Binder variants against a bacterial glyoxalase/fosfomycin resistance/dioxygenase domain-containing protein

Target sequence: MLKNLIPKIFYNKLHEGLDFFVRGLGFEVLYQDASLAVVARDGAKAYIVESPEYAAKDRPELAIETDDIDALFREIESRAAELLHPNCKTVSLRPWGAREFAVLDPTTVCVVFRQWPT

Starting minibinder sequence: GLSKKQKKLLRKLMKEMLRKFAEQKKAAGDDNVGDEDEIDAAADAYAEDQSEENRKALEKAAKPLFFGKDFFKFIQVLLLKAEQQ

Structure prediction before any mutation:
């Protein structure tokens, strides 16, 4: 039985990733040292890793599914509206049937939040 | 490649979805929807010929209607629907 998929997300400086995930997206720090943090919120978890070498490569896009996208949008709009993707001023219905919005950090790491219909 | 009927369906689906994206943004007070005529022309070209050049032209013209890398997902979804006809 597979349990979890946990991405590593690389930044030039660790604080850039913590600003995005902790301040912006409301994740909690479970562990932190000089070059690595483990952040989590509800069932979502990631490693934030300081590595200028890997941070210079293509920036990732993640998808996080949620059961209340409207509440999450309002929360992020209230907490960190500057992180909302410039093409996203509202939750949008996409052609594959999900409602989505996205956030984009200054280094262009992108998280798409998605809610499928019940 | 796609048959003539499949290209016609792809064109219809693409233009309908791109217009819906623009209308959703306008309804939310977001006027950043790109140039409708440029988007329509790029969608017509891509529906006729799914070359890398036409895909890139469509992606560029329709950029305000997409976020993240969802343009690729949009293309794959509509190609699959057209191929099933």
């Amino acid at each position: 039985m597979l349990k979890n998929l946990i991405p590593k997300i690389f930044y030039n400086k660790l604080h850039e990733g913590l600003d995005f995930f902790v301040r912006g997206l409301g994740f909690e720090v479970l562990y932190q040292d000089a070059s690595l943090a483990v952040v989590a919120r509800d069932g979502a978890k990631a490693y934030i890793v300081e590595s200028p070498e890997y941070a210079a490569k293509d920036r990732p896009e993640l998808a996080i599914e949620t059961d209340d996208i409207d509440a999450l949008f309002r929360e992020i709009e209230s907490r960190a509206a500057e992180l909302l993707h410039p093409n996203c001023k509202t939750v949008s219905l996409r052609p594959w049937g999900a409602r989505e919005f996205a956030v984009l950090d200054p280094t262009t790491v992108c998280v798409v939040f998605r809610q499928w219909p019940t | 490649g796609l048959s003539k009927k499949q290209k016609k369906l792809l064109r219809k689906l693409m233009k309908e979805m791109l217009r819906k994206f623009a209308e959703q943004k306008k309804a939310a007070g977001d006027d950043n929807v790109g140039d409708e005529d440029e988007i329509d022309a790029a969608a017509d070209a891509y529906a006729e010929d799914q070359s890398e050049e036409n895909r890139k032209a469509l992606e560029k013209a329709a950029k305000p209607l997409f976020f993240g890398k969802d343009f690729f997902k949009f293309i794959q979804v509509l190609l699959l629907k057209a191929e099933q006809q």

All structures here, and all verdicts on whether a change helps, harms or maintains binding, are computed rather than measured.

1. What does F66L do in a loop of the binder? The design ranks far lower than the starting sequence. F66 makes a backbone hydrogen bond to the target's N87, whereas the leucine design cannot be placed reliably on the target. Leucine has the same backbone, so the ring may help shape the loop, though the contacts do not establish this.

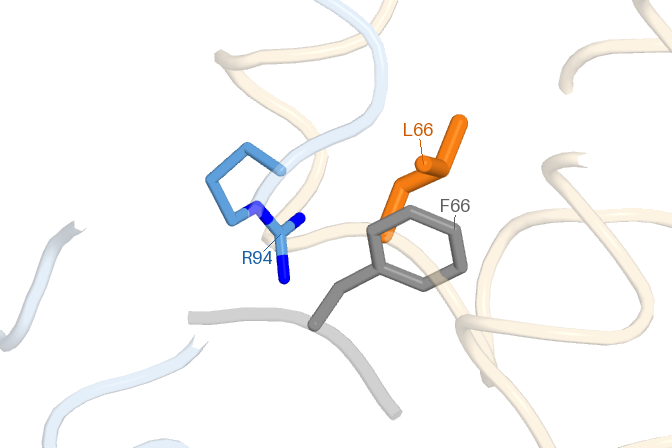
F66L is shown near the target's R94, with the old side chain gray, the new one orange and the target residue blue. These views use one predicted model apiece and draw its polar contacts as dashes; the text follows the consensus of the predictions, so the two can differ.

2. How does K73F, in the binder's fourth helix, fare? It is predicted to be deleterious. K73 rests against the target's W96 and lies near the like charge of its R114. Phenylalanine would remove that repulsion, yet the binding arrangement becomes uncertain, suggesting that lysine offers something a hydrophobic ring cannot.

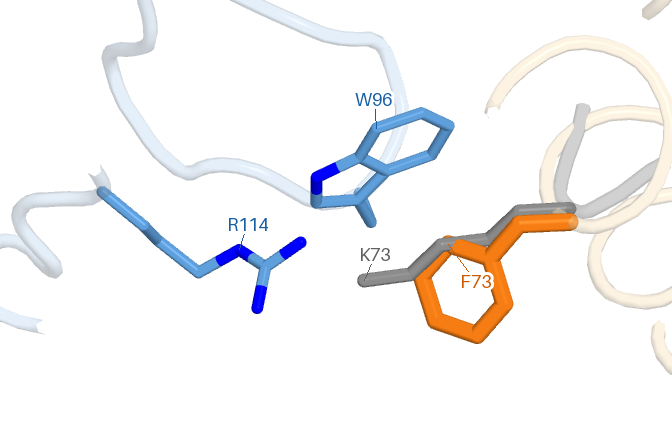
K73F is shown with the target's W96 and R114.

3. What follows from Q24F in the first helix? This design is expected to be a weaker binder. Q24 hydrogen-bonds to the target's S92 and the backbone of its L93. A phenylalanine side chain can make neither bond, which may be why no dependable complex emerges.

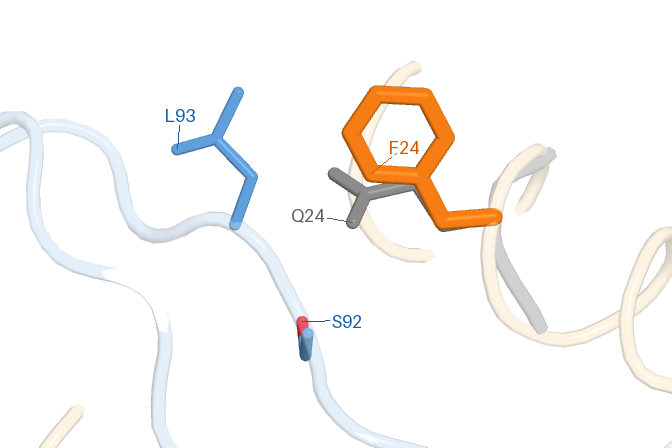
Q24F, laid onto the parent sequence's pose, appears beside the target's S92 and L93.

4. Does the loop change D30N matter? Yes, the design ranks far lower. D30 lies against the target's K89, and with asparagine the binder's placement is in doubt. The two side chains are similar in size, so losing the negative charge beside a lysine is a plausible cause.

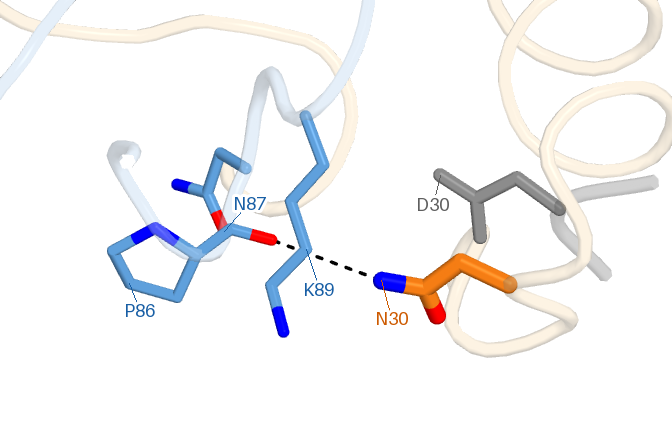
D30N is shown with the target's P86, N87 and K89.

5. What is the effect of M17E in the first helix? It is predicted to be beneficial, and this design becomes the parent sequence. Glutamate contacts the target's P95, just as methionine does. Nearby, the binder's Q24 gives up its hydrogen bond to the target's S92 and settles against L93. The helix may sit a little differently, but these contacts do not clearly explain the gain.

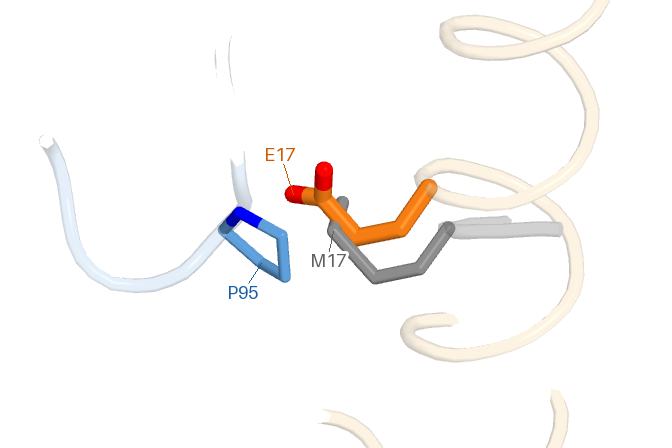
M17E is shown beside the target's P95.

6. Where does D30M rank against this new parent sequence? It ranks far lower. Methionine keeps the contact with the target's K89 and also reaches its N87 and C88, but the binder's K25 loses a hydrogen bond to the N87 backbone. Together with D30N, this suggests that charge counts for more here than added contact.

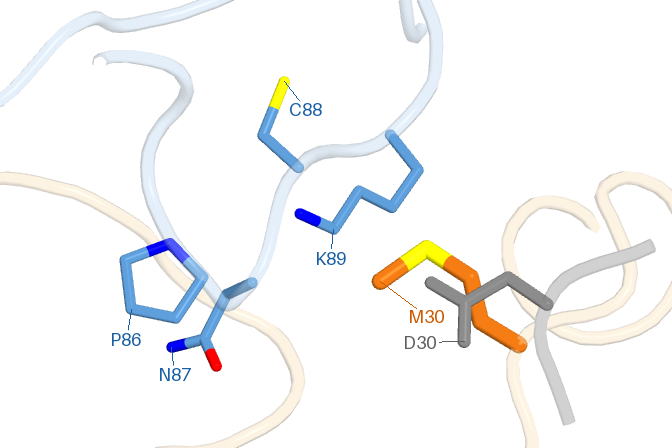
D30M appears with the target's P86, N87, C88 and K89.

7. What happens with Q24I? The design is expected to be a much weaker binder. In the parent sequence, Q24 both leans on the target's L93 and hydrogen-bonds to its backbone. Isoleucine yields no trustworthy complex, probably because a nonpolar side chain cannot replace the bond to that strand.

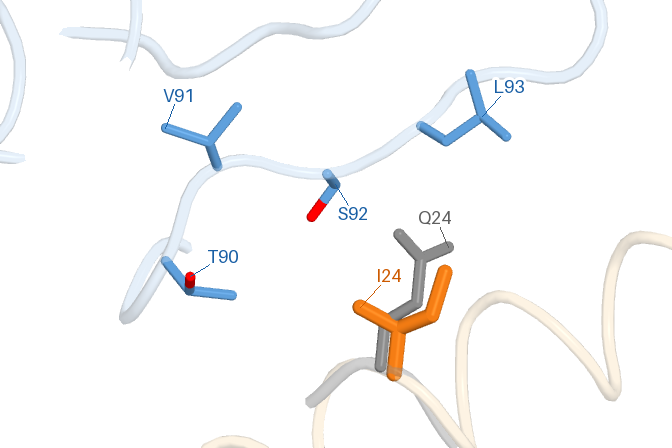
Q24I is shown with the target's T90, V91, S92 and L93.

8. How does the fourth helix respond to D70M? The change is predicted to be strongly deleterious. D70 forms a salt bridge with the target's R94 and touches its W96, while the methionine design has no well-defined placement. Losing the bridge likely outweighs any relief from the nearby negative charge of the target's E100.

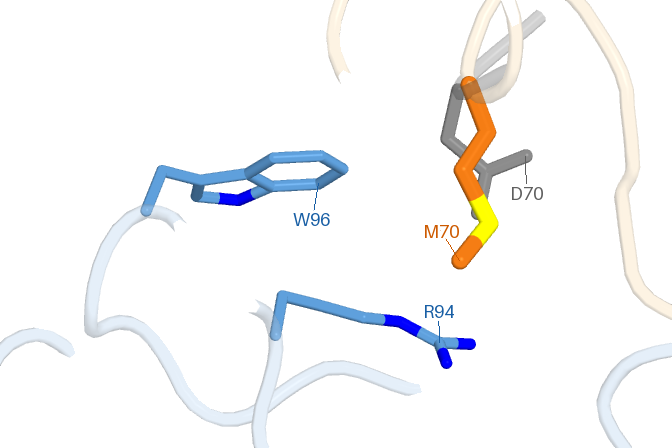
D70M is shown with the target's R94 and W96.

9. What about Q24R, which brings in a long, charged side chain? It ranks far lower. Arginine can donate hydrogen bonds, yet no reliable arrangement replaces glutamine's fit against the target's L93. With phenylalanine and isoleucine also ranking lower, the site seems to need the particular size and geometry of glutamine.

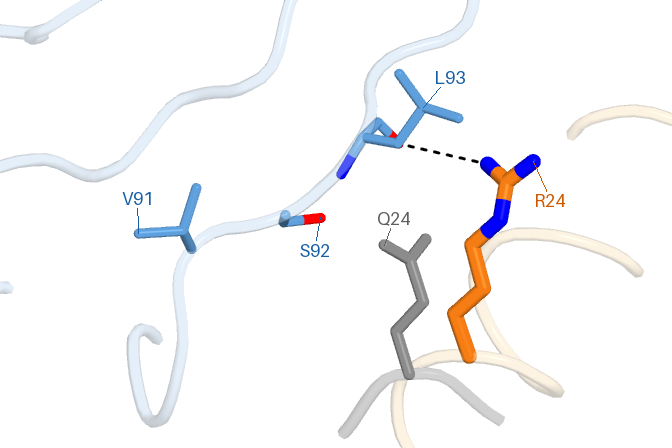
Q24R appears beside the target's V91, S92 and L93.

10. Does A28G, in the first helix, make a difference? It does, and the design is expected to be a weaker binder. Alanine's methyl group rests on the target's T90, which glycine only grazes. The binder's F67 gains a backbone hydrogen bond to the target's H85, apparently too little to offset the lost packing or glycine's tendency to loosen helices.

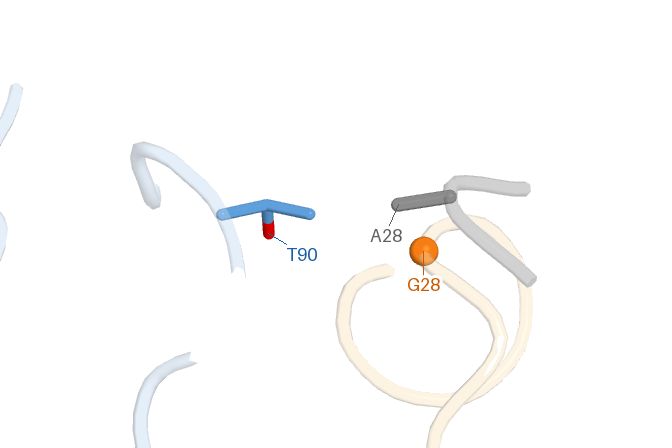
A28G is shown beside the target's T90.

11. What comes of the loop change F67D? It is predicted to be strongly deleterious. F67 nestles among the target's H85, C88, R94, E100, F101 and A102, and with aspartate the complex is uncertain. A short acid would probably leave this pocket unfilled while bringing a like charge toward E100.

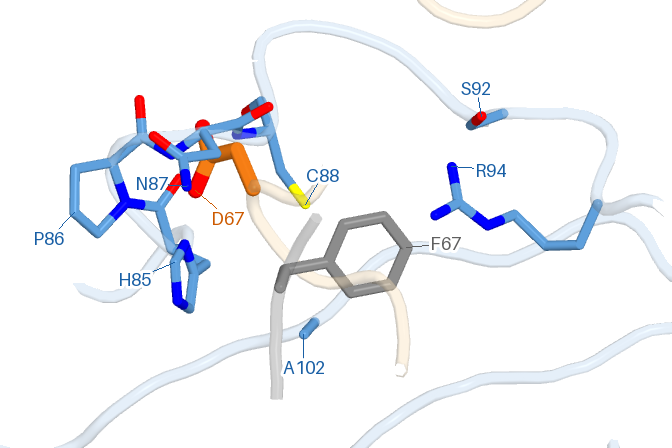
F67D, laid onto the parent sequence's pose, is shown with target residues including H85, C88, R94 and A102.

12. How does L65Q, in the third helix, compare with the parent sequence? It ranks lower. The backbone hydrogen bond to the target's R94 survives, but the binder's F21 trades contact with the target's P95 for S92, and the binder's K25 loses its bond to the target's N87. Leucine may therefore act indirectly, by helping to position the first helix.

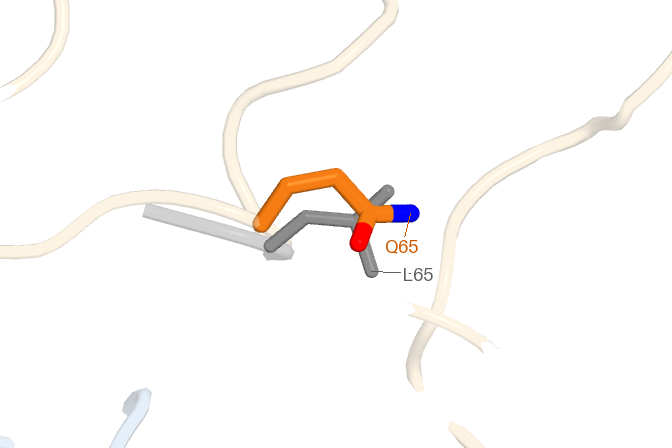
L65Q is shown with no target residue close enough to be drawn.

13. What does K73L do? This design is expected to be a much weaker binder. Lysine's contact with the target's W96 gives way to an unresolved binding arrangement, as it does with phenylalanine. Both results suggest a preference for a flexible, charged side chain despite the target's nearby R114, although the contacts do not reveal why.

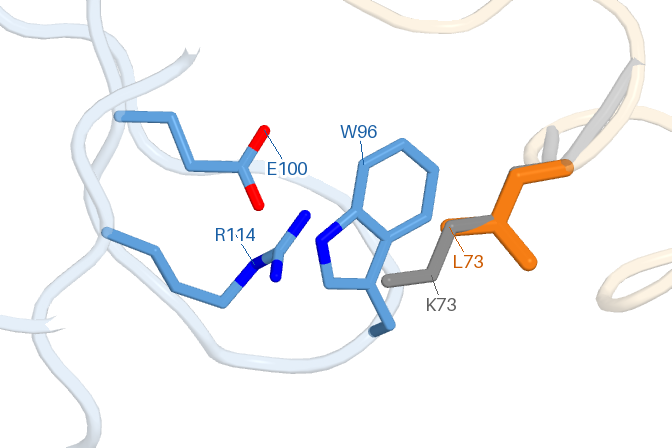
K73L, laid onto the parent sequence's pose, appears with the target's W96, E100 and R114.

14. What is the result of K81V, late in the fourth helix? It is predicted to be deleterious. K81 only brushes the target's P95, and valine makes no lasting contact with the target. So small a difference hardly explains the outcome, but valine's lower helix propensity may contribute.

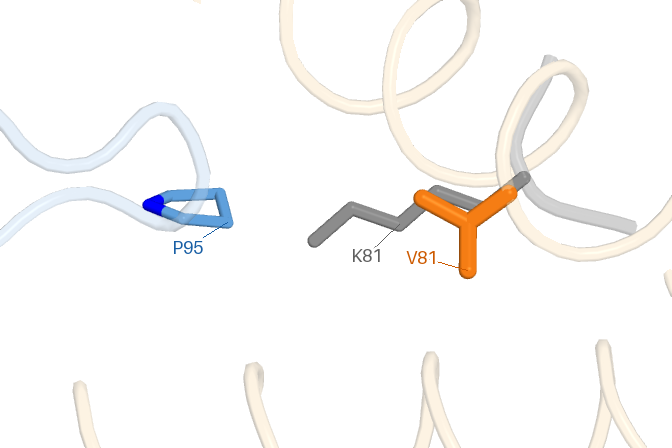
K81V is shown with the target's P95.

15. How does F21L, in the first helix, turn out? It ranks higher and joins M17E in the parent sequence. Phenylalanine contacts the target's R94 and P95, while leucine keeps only P95. The binder's F67 exchanges the target's C88 for V112, and the binder's K69 and V77 lose packing against the target's E61 and W96, respectively. The smaller side chain may let the interface settle differently, though the contacts alone do not account for the gain.

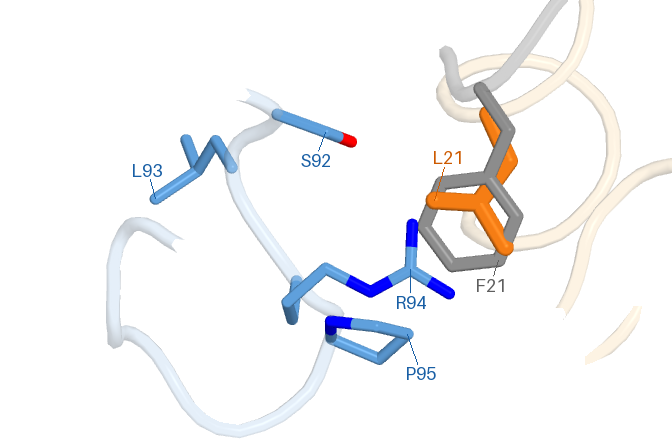
F21L appears with the target's S92, L93, R94 and P95.

16. Does K63L, in the third helix, alter the ranking? It is predicted to be about neutral, and the parent sequence keeps lysine. Both residues hydrogen-bond to the target's N87 through their backbone, which may be why the side chain matters little in this swap.

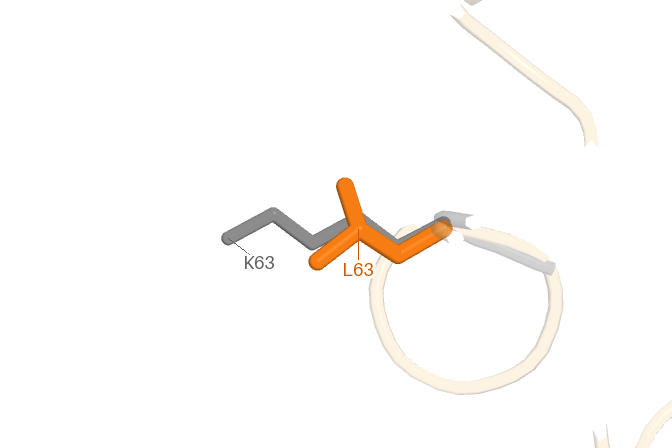
K63L is shown without target residues, as none is near enough to draw.

17. What happens next door with P64H? The design ranks lower. Proline and histidine each make only glancing contact with the target's N87, but the binder's K25 loses its hydrogen bond to that residue's backbone. The same loss accompanies D30M and L65Q, hinting that this bond is worth preserving.

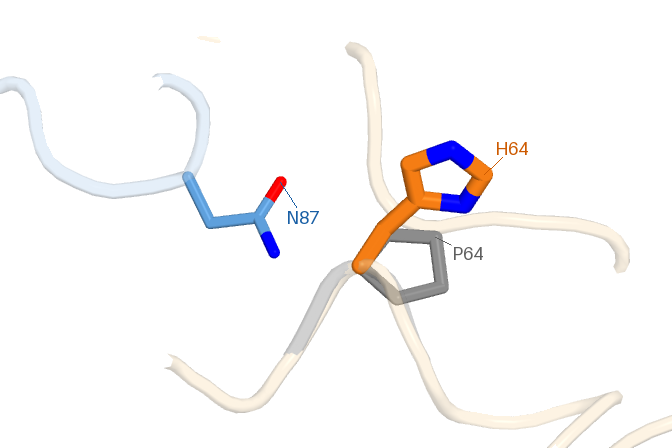
P64H is shown beside the target's N87.

18. What does V77F do in the fourth helix? The design is expected to be a stronger binder, and the change is kept. Valine scarcely reaches the target's W96 in the parent sequence, whereas phenylalanine lies against both P95 and W96. The binder's F67 also regains contact with the target's C88. The larger ring probably spans a gap to the proline and tryptophan, both good partners for an aromatic side chain.

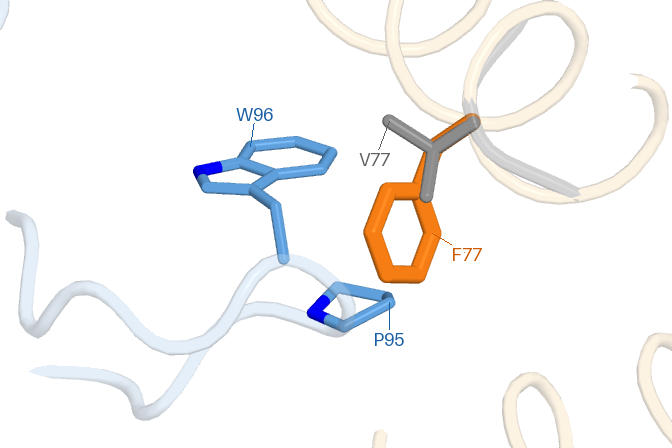
V77F is shown with the target's P95 and W96.

The best design overall carries M17E, F21L and V77F. It ranks far higher than the starting sequence, and its interface is predicted with confidence.

Final sequence: GLSKKQKKLLRKLMKEELRKLAEQKKAAGDDNVGDEDEIDAAADAYAEDQSEENRKALEKAAKPLFFGKDFFKFIQFLLLKAEQQ

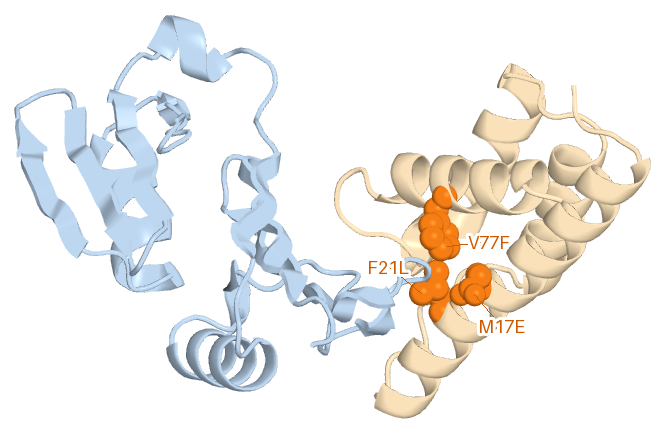
The whole final complex is shown with the target pale blue, the binder pale orange and the side chains changed by M17E, F21L and V77F as orange spheres.

For this target, the predictions favor two areas of hydrophobic contact. One is an aromatic ring at binder position 67, set among the target's H85, C88, R94, E100, F101, A102 and V112. The other surrounds the target's P95 and W96, where the binder's E17, L21, F74 and F77 all meet the proline and F77 also meets the tryptophan. Size needs tuning by position: leucine is preferred to phenylalanine at 21, and phenylalanine to valine at 77.

Around these areas, the predictions favor a binder with glutamine at 24 and lysine at 25 for hydrogen bonds to the target's backbone, alanine at 28 against the target's T90, and aspartates at 30 and 70 beside its K89 and R94. They also favor keeping the binder's P64, L65, F66, K73 and K81, even though direct contacts do not fully explain their value. The changes to avoid are hydrophobic replacements at 24, 30, 70 and 73, arginine at 24, loss of the charge at 30, glycine at 28 and an acid at 67.